# Editing a minibinder against a GCN5-related N-acetyltransferase

The target is a GCN5-related N-acetyltransferase from Blastochloris.

Target sequence: MSNANPITLRPLAPGDLAQIEALWVAGWQATMPDIDFAQRLPWFREHMASLMRDDYAVTCAVDAADRVVGFTAVSESQGHLAQIAVHPDQWGSEAADLLIVAAQHCAGQLTLDVNQENPRAVRFYEKHGFRRLRADVNSASGRPTWWYGWP

Starting binder: SEEEREEEVEREARELAREIRRENRAFVEYAMELQMTLKEFLEALRELREELRERFEEFEEELYEKHGPESLEILREFMEKHGFRFLFRR

Predicted complex (target, then binder):
């Protein structure tokens, strides 16, 4: 008798976007509970559509019931990780680890930026062998970022 | 000339890098098709990397025979610059 609750990966399927939107809202609500992230969904929808138009592939992490519990958006041609998110109920599970390792191996090289104010994400990337390259700023918000690269 | 050797070695190295990237992508697609868990993925990845190291050693021998010993340093510098240091064993 198996006690495993496996997390596995598959490509984005029709209908997954609604679950991705829900987990994006859930994650940010858990991170910043004073902000109504559901109100930000139109921006997020356009952001994801833009990424997919720009040669980003979306990979989903799913549980045994085929529910989407996380995703990445990666451009292999640019070597860029634009999005990685995991439903808060799966923080600490294997979901984020599987997503990032598959993205790394598939792309062969990855860069990303991350807010300096997000030390949990910084530790996660460093755990997976990303190295800090330089400081930068988000041109739209002016907030400080780190640029990271792998390997 | 030394410059001609370097250009030819880099051309051959670039072709190998493309081959390795194709194999890595195919591996990830295969892992998704088989619904591998993290543990299964990492175990299979370790085996793939050992196969790639063996292929790299064979490539080093072929390059040495074709272009001489100086080609190996050119090759290693190219591969390291492009993220393939995991191939090096000595």

All structures and binding outcomes here are computed predictions, and none has been measured.

## Helix 1 and the C-terminal loop

The first candidate carries E33R, a charge reversal in helix 1 of the binder, where E33 makes no steady contact with the target. It outperforms the starting design in silico and becomes the running best. R33 has no steady contact either, but its neighbor M32, already resting on target L9, R10 and P11, now also reaches T59. The edit may act indirectly, by settling this end of the helix.

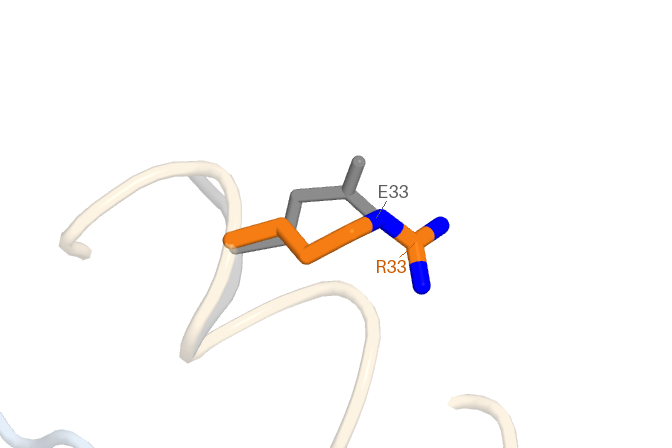
E33R, with no target residue near enough to draw; close-ups show the old side chain in gray, the new one in orange and any target residues in blue. In every panel, a dashed line is a polar contact in that particular model; the discussion ignores those that don't recur across predictions.

F86Y adds a hydroxyl to a ring in the binder's C-terminal loop that has no lasting contact with the target. Computed binding goes up, and the running best now carries both E33R and F86Y. Y86 forms no steady contact of its own, so the contacts leave this gain unexplained.

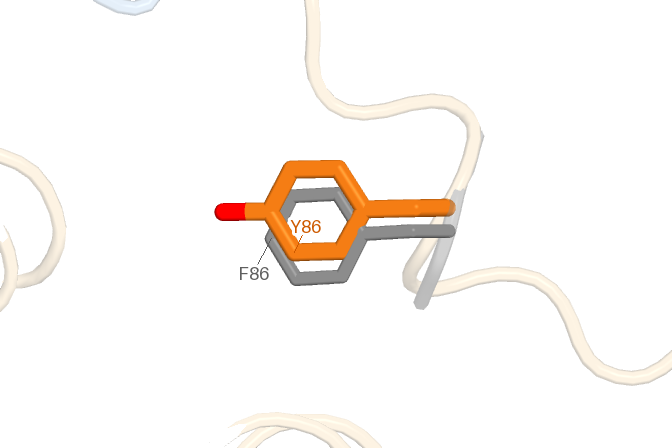
F86Y, with no target residue close enough to be shown.

In the same loop, G83V replaces a glycine that grazes target G108, Q109 and P151. The edit is predicted to impair binding and is set aside. V83 packs against Q109, binder F84 and Y86 reach target G108, and binder L42 meets target V101, yet the added contact does not help. Glycine allows backbone angles that valine adopts poorly, so the loop may be strained.

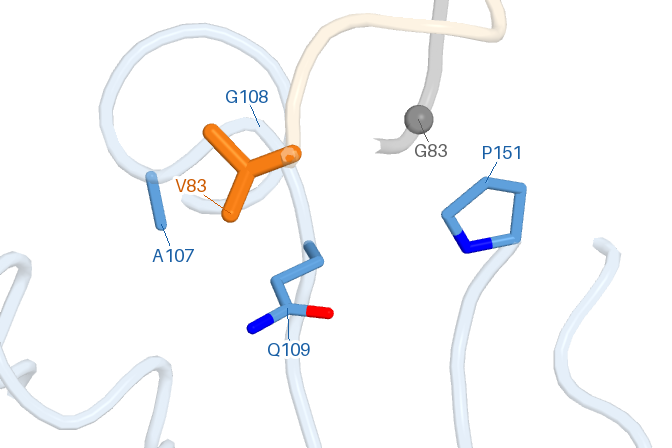
G83V beside target A107, G108, Q109 and P151.

## Facing target E76 and the helix around H105

Binder R25, in helix 1, forms a salt bridge with target E76 and lies against C106. With R25N, the modelled interaction gets much weaker. N25 can hydrogen-bond to E76, but the salt bridge and the C106 contact are gone. Asparagine is short and neutral, and probably gives up both the charge and the reach that suit this site.

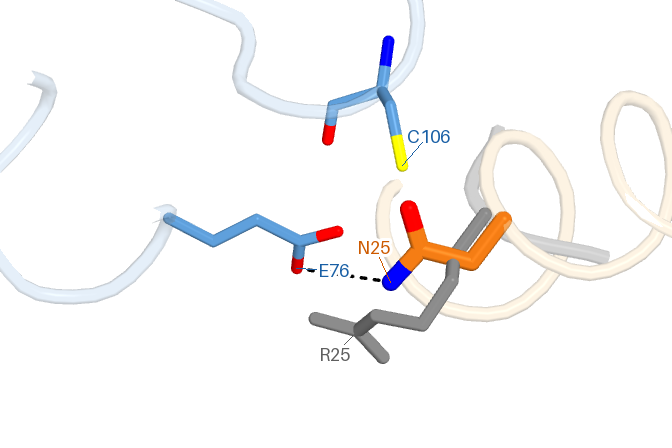
R25N with target E76 and C106.

R25H puts an imidazole ring in place of the arginine that spans target E76 and C106. This candidate underperforms the running best in silico. H25 hydrogen-bonds to E76 and packs against both residues, which may explain why the loss is smaller than with asparagine. Histidine is mostly uncharged at neutral pH, however, and makes no salt bridge here.

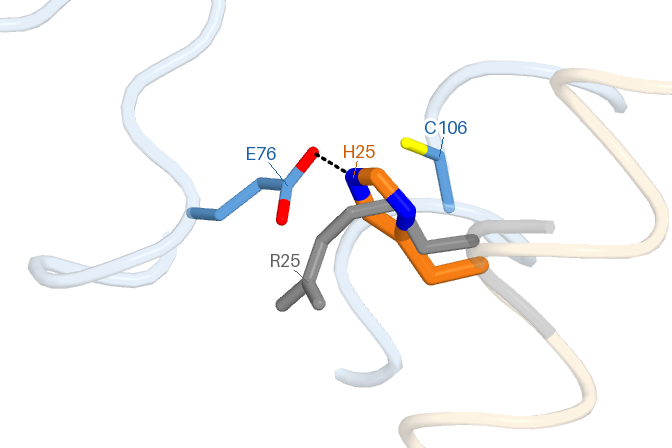
R25H with target E76 and C106.

In helix 2 of the binder, F41 sits on a hydrophobic patch formed by target L98, V101 and A102. F41L is computed to be strongly unfavorable. L41 holds only V101, and binder F27 loses its contact with target H105. Leucine is hydrophobic too, but it appears too small to cover the surface that the phenyl ring does.

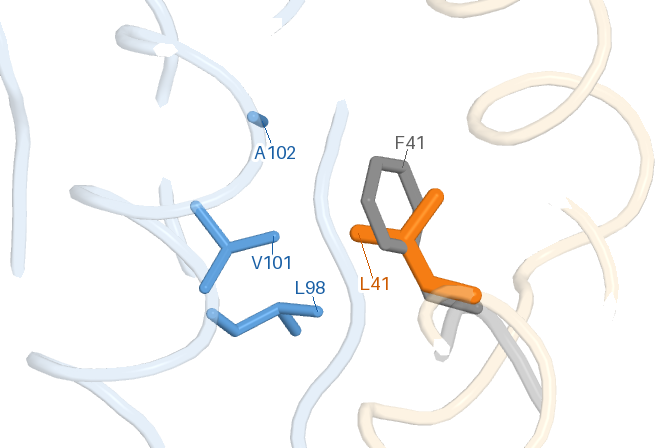
F41L at target L98, V101 and A102.

A turn farther along helix 2, L45W enlarges a side chain that packs against target H105. Computed binding goes down. W45 still touches H105, and binder F41 now does too, but binder N24 loses its hydrogen bond and packing there, and F27 also disengages. The bulky indole seems to crowd out the helix 1 residues that share this histidine.

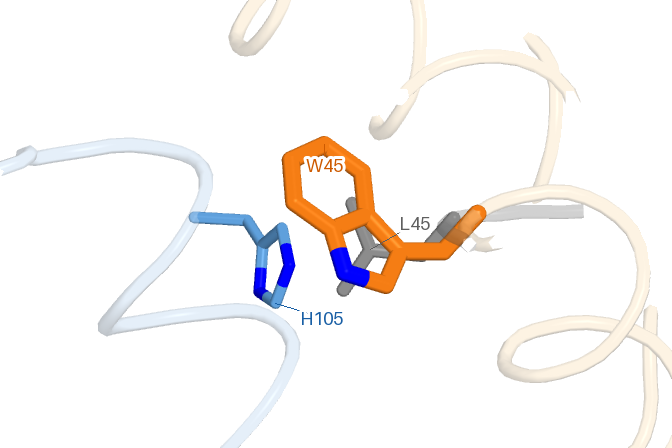
W45, introduced by L45W, next to target H105.

F41M offers a flexible chain in place of the ring that covers target L98, V101 and A102. The candidate falls far short of the running best in silico. M41 keeps L98 and V101 but misses A102. Binder L42 picks up target V101 and binder R49 hydrogen-bonds to target H105, while helix 1 loses the N24 hydrogen bond to H105, the F27 contact with H105 and the M32 contact with T59. These changes suggest that the binder shifts without a broad, rigid ring to seat it.

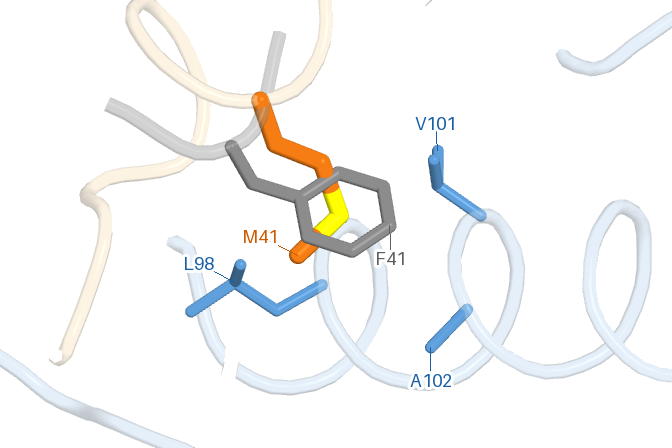
F41M at target L98, V101 and A102.

R25K exchanges the arginine paired with target E76 and resting on C106 for the other long basic residue. Computed binding is essentially unchanged, and the running best keeps R25. K25 preserves the salt bridge and packs against both E76 and C106. A positive charge on a long chain thus seems to matter more than the guanidinium group itself.

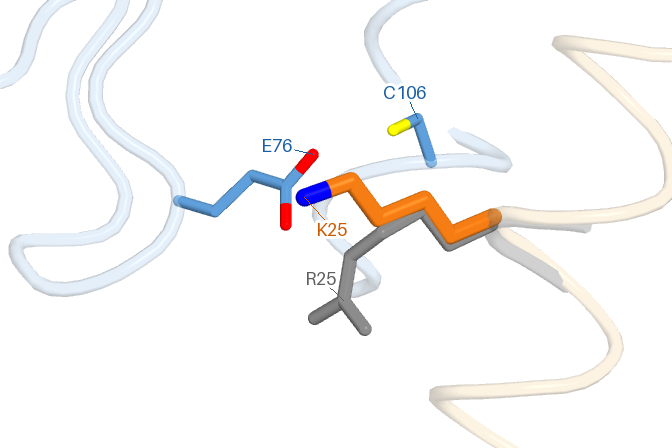
R25K with target E76 and C106.

R25Y brings a large aromatic side chain to the same position, where arginine engages target E76 and C106. The modelled interaction gets weaker. Y25 packs against both but forms no salt bridge, and binder M32 slips off target T59. As with histidine, packing appears to make up for only part of what arginine supplies.

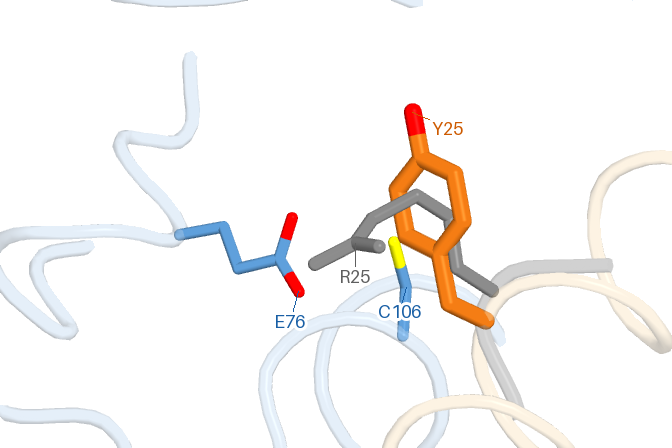
R25Y with target E76 and C106.

## Helix 3 and the region leading into helix 2

H82N alters a residue in helix 3 of the binder that only brushes target Q109. The edit is computed to be about neutral and is not carried forward. N82 makes the same glancing contact, which suggests that little depends on this side chain.

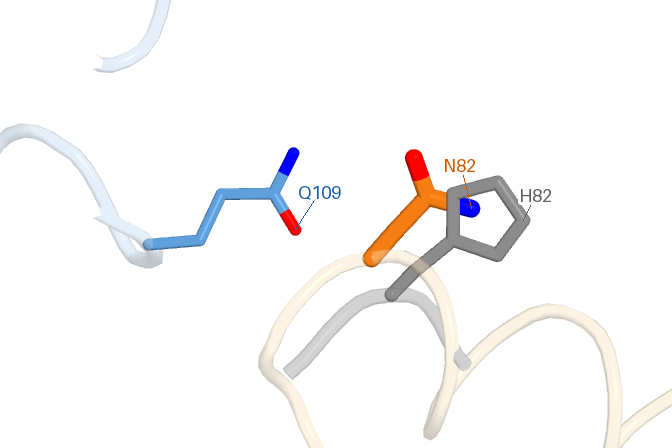
H82N near target Q109.

Binder T37, in the loop just before helix 2, lightly touches target P6, I7, T8 and L98. T37Y is predicted to impair binding severely. The candidate cannot be placed on the target with confidence, so its contacts are unknown. Tyrosine may be too large for the space, and a threonine in this position often caps the following helix, a role that tyrosine fills poorly.

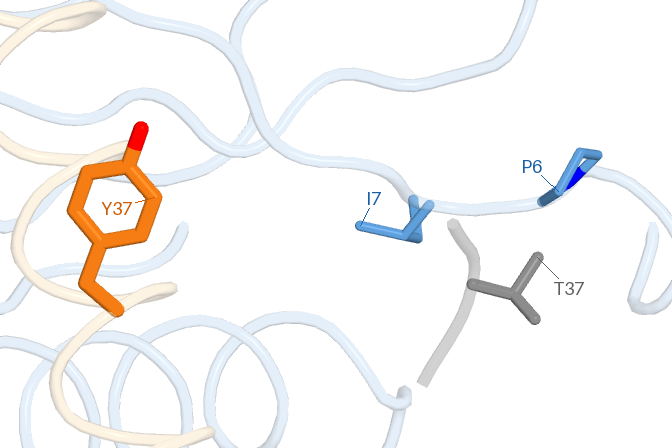
T37Y overlaid on the pose of the running best, with target P6 and I7.

At the start of helix 2, binder L38 packs against target E94, D97 and L98. With L38H, computed binding drops sharply. No reliable bound arrangement emerges, so any explanation is tentative. Despite the nearby acidic groups, the site may call for a nonpolar side chain that can lie against L98, and a polar ring would suit that badly.

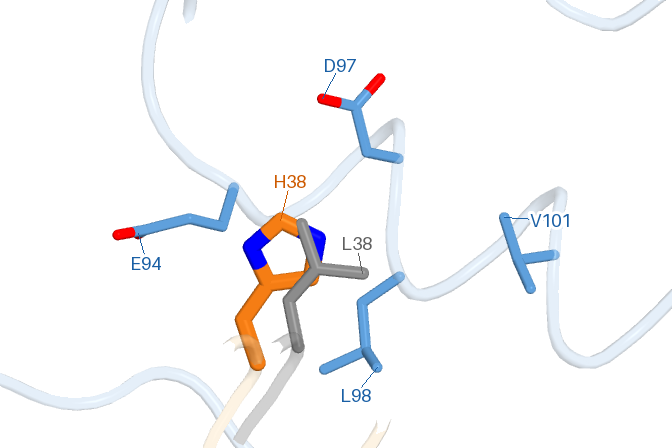
L38H among target E94, D97, L98 and V101.

Q35L removes the amide from a binder loop residue that rests on target T8. The edit is computed to be highly unfavorable. Here too the position of the binder is uncertain, and the original contact alone does not explain so large a loss. A branched hydrocarbon may fit poorly beside the polar threonine, or may reshape the loop.

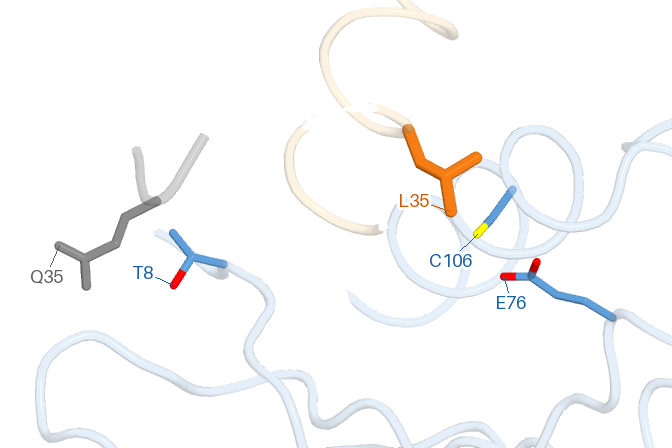
Q35L overlaid on the pose of the running best, with target T8, E76 and C106.

M36S shortens the adjacent loop residue, which skims target I7, T8 and L98. The modelled interaction becomes far weaker. S36 skims the same residues, while binder F27 leaves target H105 and binder R49 moves in to hydrogen-bond and pack there. Since the local contacts hardly change, methionine may serve mainly to support the loop and hold the binder's helices in place.

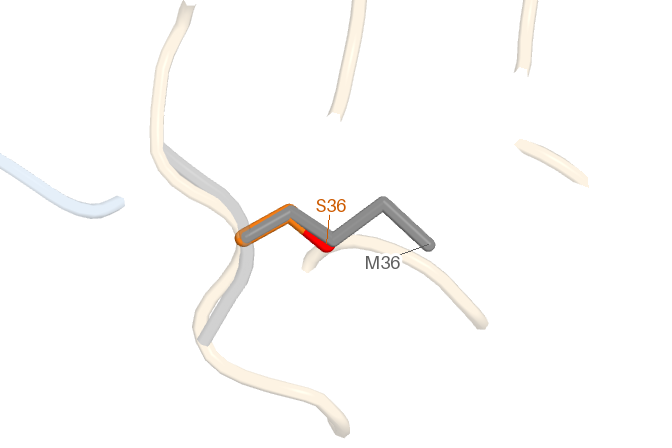
M36S, with no target residue within drawing range.

F41V places a small, branched side chain where phenylalanine spans target L98, V101 and A102. The candidate underperforms by a wide margin in silico. V41 touches only L98, and binder M32 loses target T59. Like leucine and methionine, valine fails to reach A102, supporting the inference that this patch needs the full breadth of the ring.

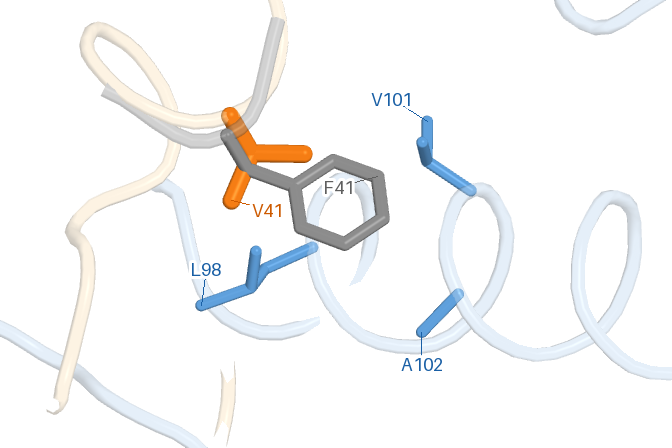
F41V at target L98, V101 and A102.

## The resulting interface

The best design overall carries E33R and F86Y. It far outperforms the starting design in silico, and its interface is predicted with confidence.

Final binder: SEEEREEEVEREARELAREIRRENRAFVEYAMRLQMTLKEFLEALRELREELRERFEEFEEELYEKHGPESLEILREFMEKHGFRYLFRR

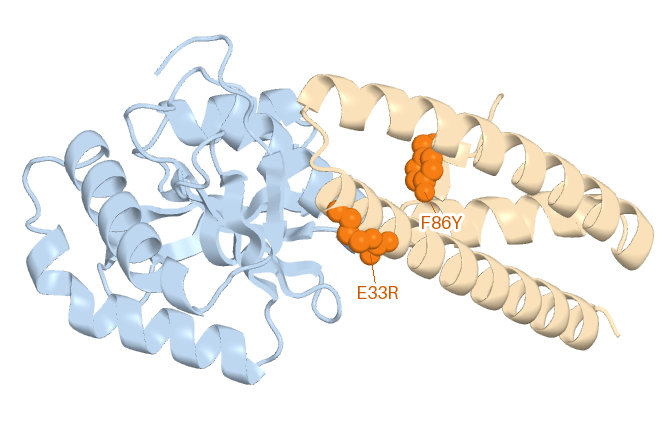
The whole final complex, with the target in pale blue, the binder in pale orange and the side chains changed from the start as orange spheres.

## What the target wants from a binder

The predictions favor a hydrophobic anchor on the target's helix, with phenylalanine at binder position 41 covering L98, V101 and A102, and leucine at 38 beside it. They also favor a long, positively charged side chain at 25, either arginine or lysine, to pair with target E76 and lie against C106.

Target H105 is shared by binder N24, F27 and L45, and leucine at 45 appears to leave room for the others. Binder V28 on target C106 and M32 on target L9, R10, P11 and T59 extend the interface, and binder R21 and K81 add backbone-involving hydrogen bonds to target A107 and Q109, respectively. Of these, only L45 is tested by an edit.

In the loops, the predictions favor keeping binder Q35, M36, T37 and G83, although their contacts look light. Edits to avoid are smaller nonaromatic residues at 41, neutral ones at 25, histidine at 38 and added bulk at 37, 45 or 83. Both predicted gains, R33 and Y86, lie outside the steady contacts, so the positions around this interface deserve attention once its core is in place.